The binder covers a surface of the Listeria protein annotated as cytochrome P-450:NADPH-P-450 reductase where an acidic helix runs beside several strands and loops. Hydrophobic side chains lie among the charged ones. No experiment stands behind what follows: structures and binding outcomes alike are computed.

Target sequence, possibly a single domain: MLDWKGVVLREEALRRAMLASDVSSLDRLLADDFVFVDHFGRKVTKQDDLEAHRQKVFQLHQLDIVAQDKRVVGGNVVTVSEVVLAGVADGESFTDRLVYTRIWRKDAENGWQVTSGQCTRIQ

Starting minibinder, 69 residues: MRLSRRARRILRRLRRRLRRRGSDDPDEQDVRVYVFFAAEAGFISDADAARIERAYREGRLAALLASLD

A model of the two together, with the target as the first chain:
Amino acid sequence: MLDWKGVVLREEALRRAMLASDVSSLDRLLADDFVFVDHFGRKVTKQDDLEAHRQKVFQLHQLDIVAQDKRVVGGNVVTVSEVVLAGVADGESFTDRLVYTRIWRKDAENGWQVTSGQCTRIQ
Amino acid sequence: MRLSRRARRILRRLRRRLRRRGSDDPDEQDVRVYVFFAAEAGFISDADAARIERAYREGRLAALLASLD
Repeated sequence: MLDWKGVVLREEALRRAMLASDVSSLDRLLADDFVFVDHFGRKVTKQDDLEAHRQKVFQLHQLDIVAQDKRVVGGNVVTVSEVVLAGVADGESFTDRLVYTRIWRKDAENGWQVTSGQCTRIQ
Repeated sequence: MRLSRRARRILRRLRRRLRRRGSDDPDEQDVRVYVFFAAEAGFISDADAARIERAYREGRLAALLASLD
């Protein structure tokens, strides 16, 4: 029996790690072959994602999942999460609204990890 | 074409990073780390991100970084 309920917990762990720029947790939650396609259609690797968090170019204070759908596809779980985020960089506030699609694969050693994802900006 | 205040701040951070590693020449990872993630988060506009990325593709980003105050 596929335990997709574990993905709900892993999505929350990912949310917290992104919000805190917790590189150690991100490293465990992202598969080593992780590929992300940004809203420009550009491929971004796991190392790029970790480095962006290490550099702390901006600091988030809100990363809320306002809607989330989940689908089991073969042995994997696909999540579609609508997110509102906000933060501050050099004293200036910003906000955004995105939809993230992620594919979660269960790894025998590490549990559920994100293998790929993409986002679309909501106007 | 004039970049926003936020875009110039991101570029100044990139310039400081390059100087610390003894380089004047940004690479594709530098653009991904400093520009694309800032646009994803909404800190800089998609238009400014596209302008910076175009400067990189056209070999003009190093000169753009050098021209910042």

The binder's first helix presents arginines to the target around Gln55, Asp90 and Glu92. Its second helix crosses the target's Asp48, Ala52 and Phe58, and its third meets the target's His39, Phe40 and Arg42. Each trial makes its swaps on the reference, the best design so far, and is compared with it.

## Trial 1: Glu40Leu and Phe43Met

With Glu40Leu and Phe43Met, the design is predicted to bind worse. In the reference, Glu40 of the second helix lies against the target's Phe36, Tyr100 and Cys119 and hydrogen-bonds to Tyr100. Phe43, in the following loop, rests on the target's Ala89 and Phe94. Leucine cannot make that side-chain hydrogen bond, and methionine lacks a flat ring. Either loss could matter, but the variant cannot be placed reliably on the target.

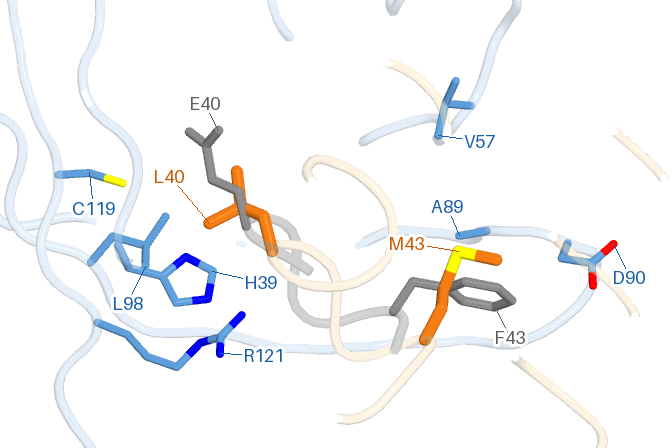
Glu40Leu and Phe43Met near the target's His39, Ala89, Cys119 and Arg121, with old side chains gray, new ones orange and target residues blue. These views use one predicted model apiece and draw its polar contacts as dashes; a bond that most other predictions lack is treated as absent in the text.

## Trial 2: Arg5Glu and Arg9Lys

Arg5Glu together with Arg9Lys leaves predicted binding about the same. Both first-helix arginines form salt bridges with the target's Glu92, and Arg9 also hydrogen-bonds to the backbone of the target's Asp90. Lysine keeps the positive charge, while glutamate reverses it. The tolerance hints that the Arg5 bridge is dispensable, although the variant's position is uncertain. The reference stays.

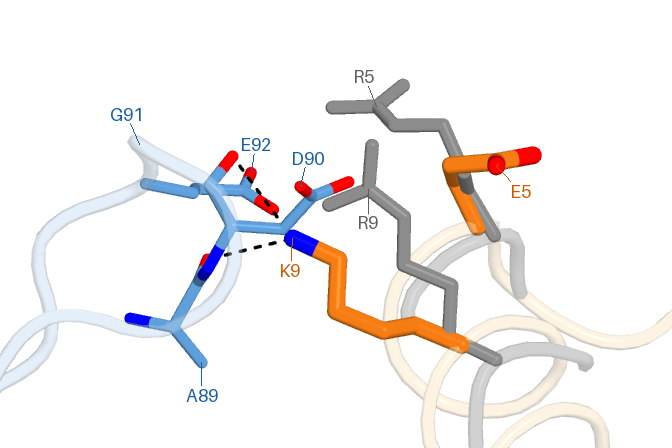
Arg5Glu and Arg9Lys beside the target's Asp90 and Glu92.

## Trial 3: Phe36Val

Phe36Val is predicted to bind worse. The binder's Phe36, on the second helix, leans against the target's Arg42, and an aromatic face is a good partner for arginine. The shorter valine may supply too little surface in this design, though no dependable model shows its contacts.

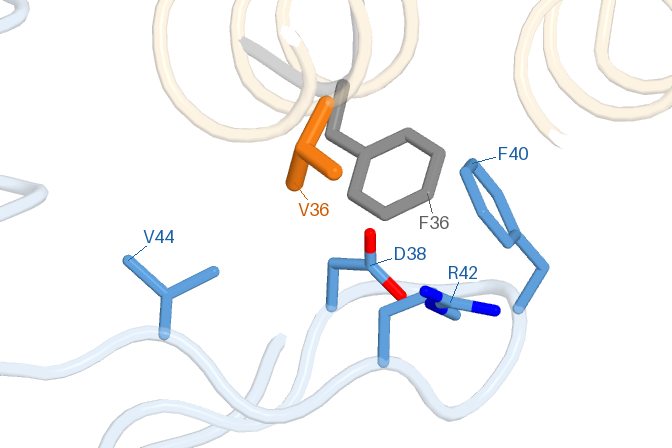
Phe36Val with the target's Asp38, Phe40, Arg42 and Val44.

## Trial 4: Arg32His and Ala39Gln

Pairing Arg32His with Ala39Gln on the second helix makes predicted binding worse. Arg32 forms a salt bridge with the target's Asp48. Ala39 touches the target's Phe40, and its backbone hydrogen-bonds to the target's Arg121. Histidine is shorter than arginine and mostly neutral, while glutamine needs more room than alanine. Lost charge and crowding are both plausible, and the uncertain model cannot separate them.

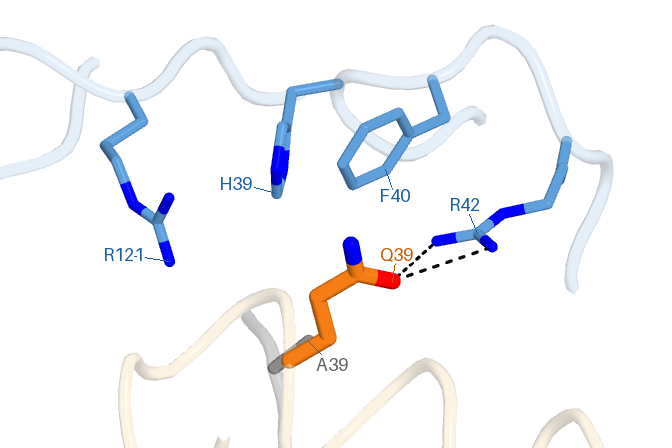
Ala39Gln near the target's His39, Phe40, Arg42 and Arg121.

## Trial 5: Arg5Phe and Phe37His

The design carrying Arg5Phe and Phe37His is also predicted to bind worse. Phenylalanine cannot keep Arg5's bridge to the target's Glu92. Phe37, midway along the second helix, covers the target's Val44, Asp48, Asp49 and Ala52, and histidine offers a smaller, more polar ring. Trial 2 makes position 37 the likelier cause, but neither swap is isolated and the binding geometry is unresolved.

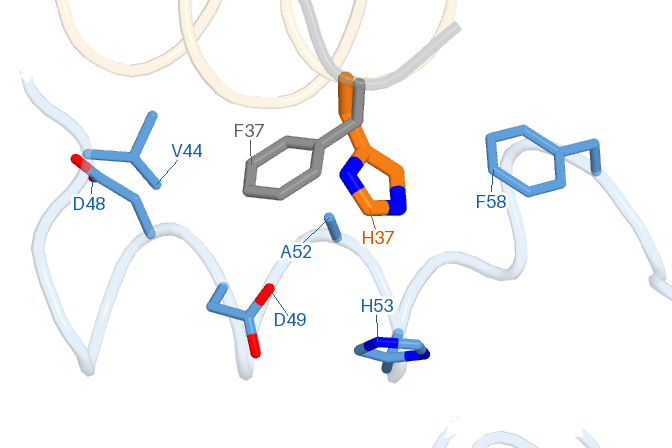
Phe37His among the target's Val44, Asp48, Asp49, Ala52 and Phe58.

## Trial 6: Phe36Val and Glu40Ile

Combining Phe36Val with Glu40Ile gives a design predicted to bind better, and it becomes the reference. Val36 touches the target's Arg42 and now Val44 too. Ile40 gives up glutamate's contacts with the target's Tyr100 and Cys119, keeps the target's Phe36, reaches Asp38 and hydrogen-bonds through its backbone to Arg121.

Elsewhere, the binder's Arg13, Arg32 and Phe43 gain contact with the target's Asp90, Val44 and Glu92, respectively. The binder's Ala39 and Ala49 leave the target's Phe40, and its Gly42 loses a backbone hydrogen bond to the target's Asp96.

Since Val36 alone was unfavorable, the gain presumably needs Ile40, either by itself or as valine's partner. The two sit about a helical turn apart and may let the helix settle differently.

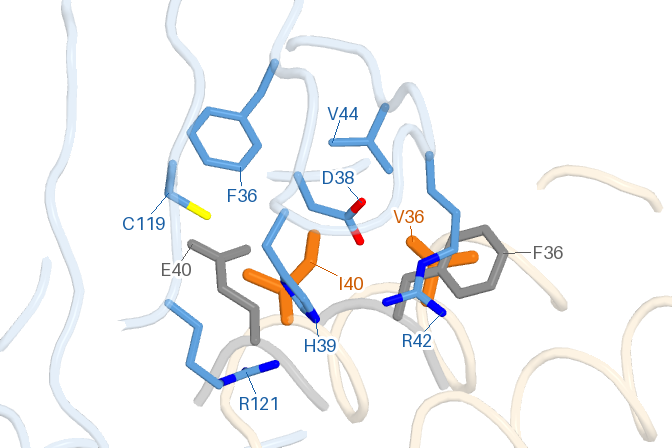
Glu40Ile and Phe36Val with the target's Phe36, Asp38, Arg42, Val44 and Arg121.

## Trial 7: Val33His

Val33His is predicted to bind far worse. Val33 of the second helix nestles against Asp48, Glu51 and Ala52 on the target's helix. Although acids flank the site, the bulkier, polar histidine does not help. The model gives it no trustworthy placement, but a space that fits only a compact side chain would explain the result.

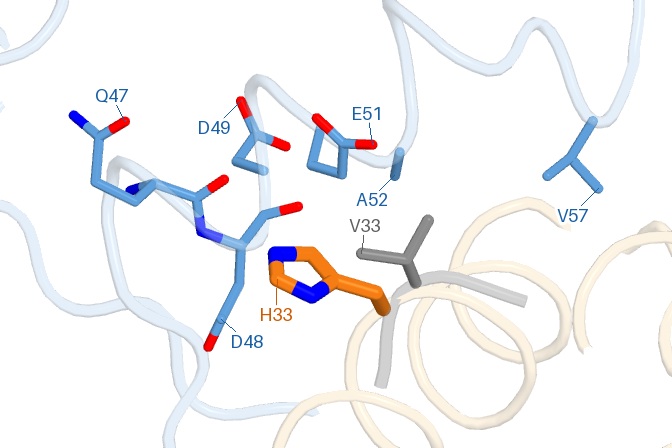
Val33His facing the target's Asp48, Glu51, Ala52 and Val57.

## Trial 8: Arg5Leu and Arg6Tyr

With Arg5Leu and Arg6Tyr, predicted binding is far worse. Both arginines form salt bridges with the target's Glu92, and Arg6 also hydrogen-bonds to the backbone of the target's Ser93. Neither replacement is charged. Trial 2 points suspicion toward Arg6, though losing both charges together could be the problem, and the new contacts cannot be established.

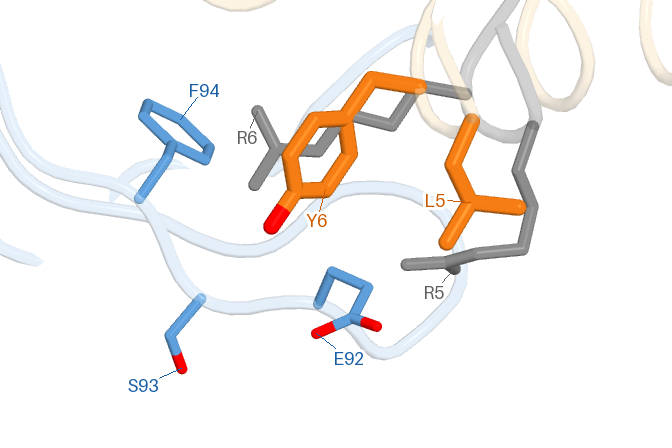
Arg5Leu and Arg6Tyr beside the target's Glu92, Ser93 and Phe94.

## Trial 9: Asp46Ala

The single swap Asp46Ala is predicted to bind far worse. Asp46, on the third helix, touches the target's His39 and Phe40, hydrogen-bonds to His39 and forms a salt bridge with Arg42. Alanine removes the carboxylate that makes these polar links. The variant finds no well-defined position, which suggests that the acid helps anchor this end of the binder.

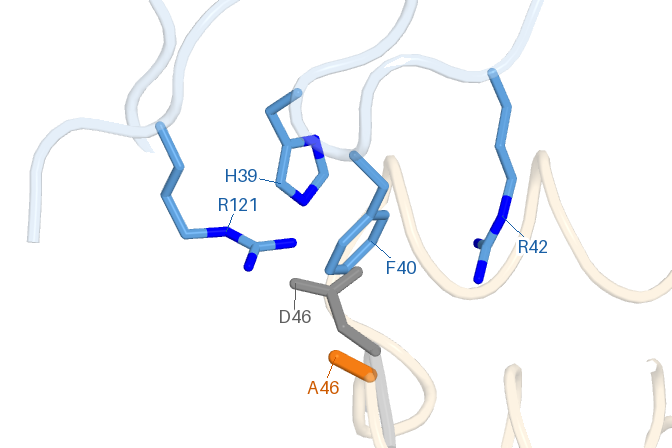
Asp46Ala near the target's His39, Phe40, Arg42 and Arg121.

## Trial 10: Phe37Ile and Asp46Val

Phe37Ile plus Asp46Val yields worse predicted binding. In this reference, Phe37 extends to the target's Phe58 as well as Val44, Asp48, Asp49 and Ala52, a span that isoleucine may not cover. Valine, like alanine, cannot reproduce Asp46's polar links to the target's His39 and Arg42. That loss could be enough, so this poorly placed variant says little about Ile37.

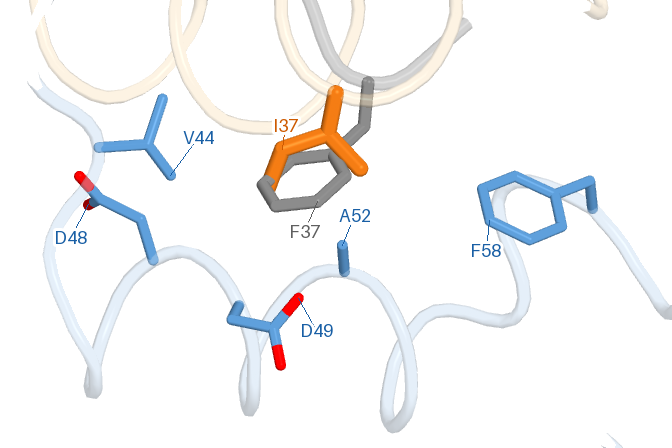
Phe37Ile with the target's Val44, Asp48, Asp49, Ala52 and Phe58.

## Trial 11: Ala41Val

Ala41Val is predicted to bind far better and is carried forward. At the end of the second helix, Ala41 touches the target's Phe58 and Phe94, and valine keeps both partners. Its extra methyl groups probably fill the space beside these rings more completely, burying more hydrophobic surface. The gain comes even though the binder's Arg13 loses its hydrogen bond to the backbone of the target's Val57.

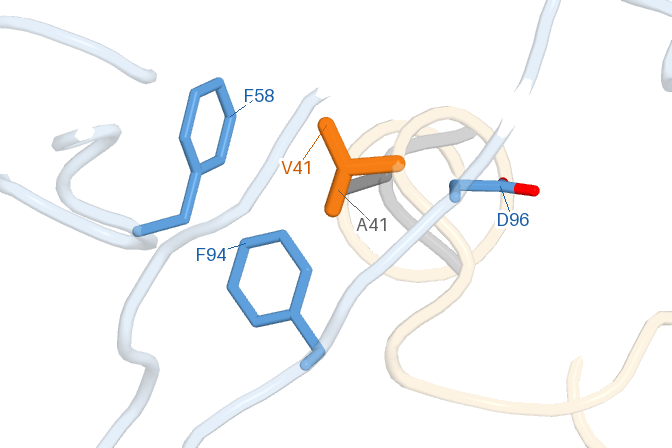
Ala41Val beside the target's Phe58, Phe94 and Asp96.

## Trial 12: Tyr34Ile and Glu53Asn

Under Tyr34Ile and Glu53Asn, the design is predicted to bind far worse. Tyr34 on the second helix rests against the target's Val57, while Glu53 on the third only grazes the target's Arg42. Isoleucine has less reach than tyrosine, and asparagine removes a charge that complements arginine. These modest contacts do not readily explain so large a drop, and the variant's arrangement is unclear.

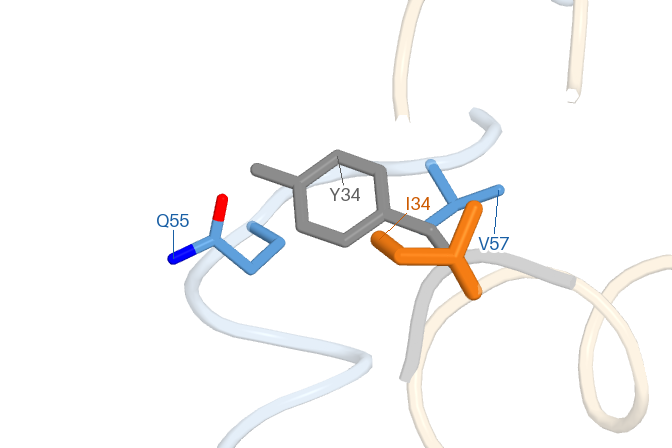
Tyr34Ile near the target's Gln55 and Val57.

## Trial 13: Tyr34Glu and Phe37Pro

Predicted binding is far worse with Tyr34Glu and Phe37Pro. Glutamate puts a charge where tyrosine met the target's hydrophobic Val57. Proline removes the ring that spanned the target's Val44, Ala52 and Phe58, and it lacks the backbone NH needed for regular helical hydrogen bonding. The second helix may be distorted, but no reliable complex is available to confirm this.

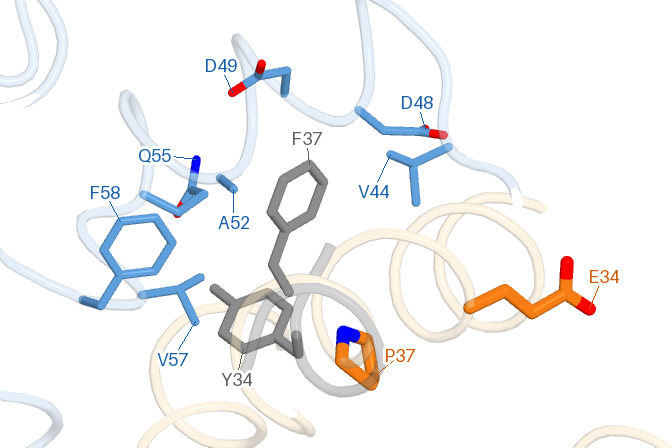
Phe37Pro and Tyr34Glu, laid onto the earlier design's pose, with the target's Val44, Ala52, Gln55, Val57 and Phe58.

## Trial 14: Arg20Glu and Phe37Met

The variant with Arg20Glu and Phe37Met is predicted to bind better and takes over as the reference. Position 20, on the first helix, has no persistent target contact with either side chain. Met37 keeps the target's Val44, Asp49, Ala52 and Phe58 but lets go of Asp48. The binder's Ile40 gains the target's Val44, Arg9 gains a salt bridge to the target's Glu92, and Arg17 loses one to the target's Glu51.

Flexible methionine may follow this uneven surface more closely than a rigid ring. Glu20 could instead help by easing repulsion within the arginine-rich helix, so the credit stays with the pair.

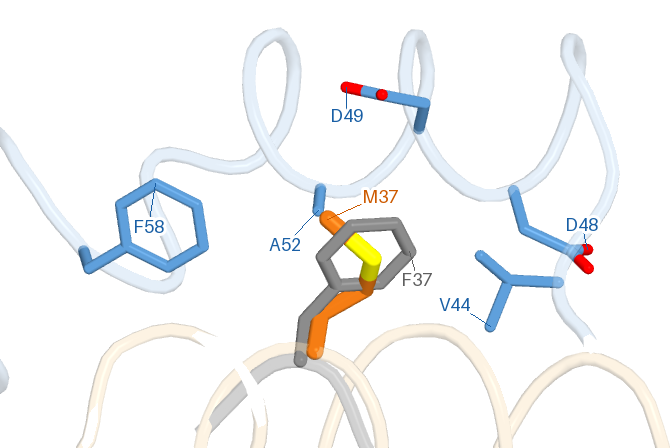
Phe37Met among the target's Val44, Asp48, Asp49, Ala52 and Phe58.

## Trial 15: Arg9Lys

Arg9Lys on its own makes little difference to predicted binding. Like arginine, lysine lies against the target's Asp90, hydrogen-bonds to its backbone and forms a salt bridge with Glu92. Only the bridge to Asp90 disappears. Either long, positive side chain seems adequate here, and the reference retains Arg9.

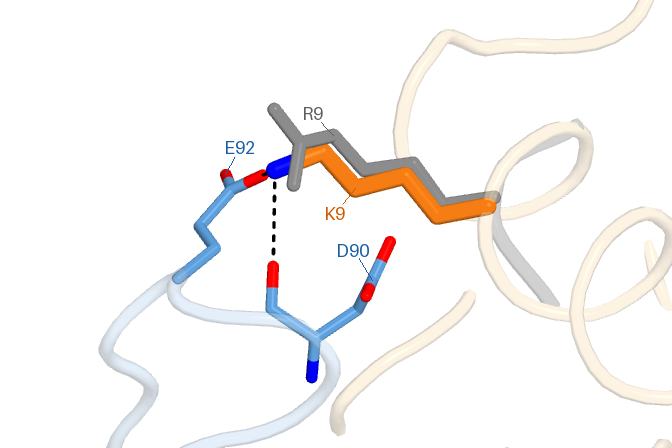
Arg9Lys with the target's Asp90 and Glu92.

## Trial 16: Val33Leu and Glu53Leu

Val33Leu with Glu53Leu is predicted to bind far worse. Leu33 keeps the target's Glu51 and Ala52 but trades Asp48 for Val57. Leu53 still touches the target's Arg42, without the salt bridge that Glu53 makes in this reference. The binder also loses Gln29's hydrogen bond to the target's Asp48, Met37's contact with Asp49 and Arg13's with Asp90. A larger residue 33 may push the helices apart, though the missing charge could contribute.

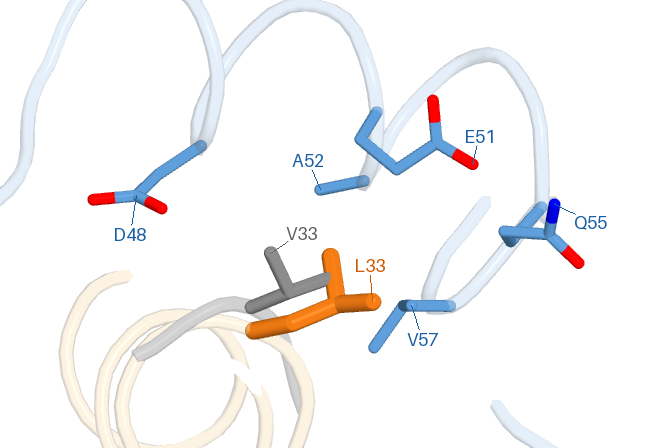
Val33Leu against the target's Asp48, Glu51, Ala52, Gln55 and Val57.

## Trial 17: Arg5Pro

After Arg5Pro, predicted binding is essentially unchanged, so the reference stands. The salt bridge to the target's Glu92 vanishes, and proline makes no lasting target contact. The binder's Arg6 and Arg9 still engage that glutamate, which probably makes Arg5 redundant. Proline is also easier to accommodate at the start of a helix than in its middle.

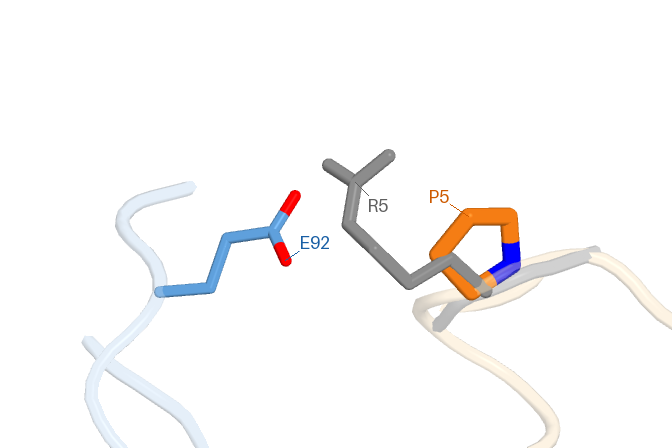
Arg5Pro near the target's Glu92.

## Trial 18: Val33Tyr and Tyr34Ile

Val33Tyr and Tyr34Ile produce a design predicted to bind far worse. Tyr33 keeps the target's Asp48 and Glu51 and reaches Gln55 and Val57, but leaves Ala52. Ile34 loses the target's Gln55 and only brushes Val57. The binder's Arg13 shifts from the target's Asp90 to Val57, and Arg16 gains a bridge to Asp90, while Gln29 again loses its hydrogen bond to the target's Asp48. Crowding at position 33 would fit all its replacements, although the lost ring at 34 may share the blame.

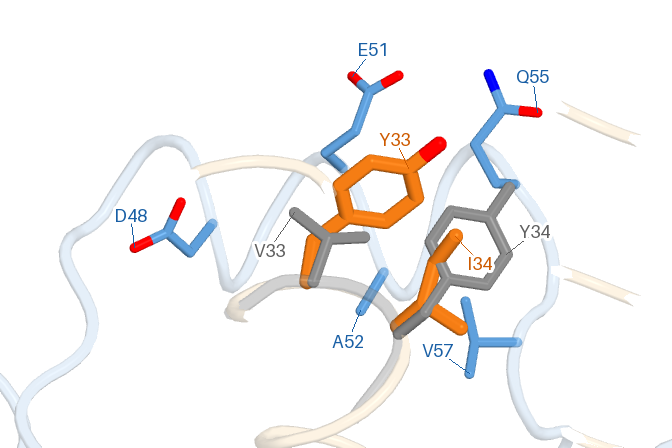
Val33Tyr and Tyr34Ile with the target's Asp48, Glu51, Ala52, Gln55 and Val57.

## The resulting design

The best design is the reference from trial 14, carrying Arg20Glu, Phe36Val, Phe37Met, Glu40Ile and Ala41Val. It is predicted to bind far better than the start, and its interface is modelled with confidence.

Final sequence: MRLSRRARRILRRLRRRLRERGSDDPDEQDVRVYVVMAAIVGFISDADAARIERAYREGRLAALLASLD

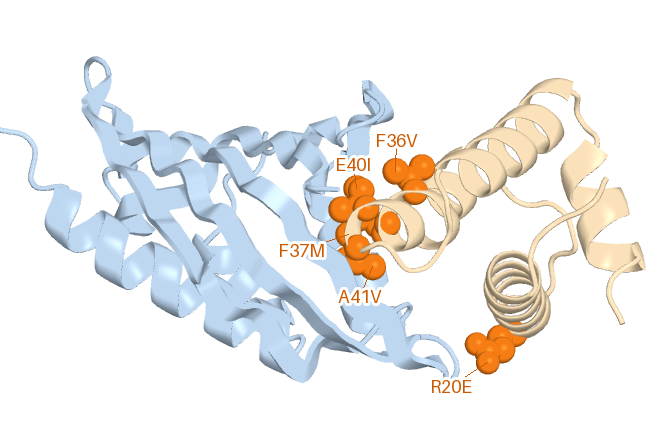
The whole final complex, with the target pale blue, the binder pale orange and side chains that differ from the start as orange spheres.

## What this target wants

The predictions favor a closely fitted hydrophobic face on the binder's second helix. Valine at 41, against the target's Phe58 and Phe94, is the clearest single gain. Val36 and Ile40 are favored together near the target's Val44, and Met37 is favored in company with Glu20. Position 33 appears to need a compact side chain such as valine against the target's Ala52. Tyr34 is worth retaining, although it was never changed alone.

Around this face, the predictions favor complementary charge: Asp46 toward the target's His39, Arg42 and Arg121, and positive side chains at binder positions 6 and 9 toward the target's Glu92. Lysine serves at 9, and position 5 can do without its charge. Paired swaps give weaker support for keeping the binder's Arg32 by the target's Asp48 and its Glu53 by the target's Arg42.

On these predictions, the changes to avoid are added bulk at 33, loss of the acid at 46, removal of both charges at 5 and 6, and probably proline in the middle of the second helix.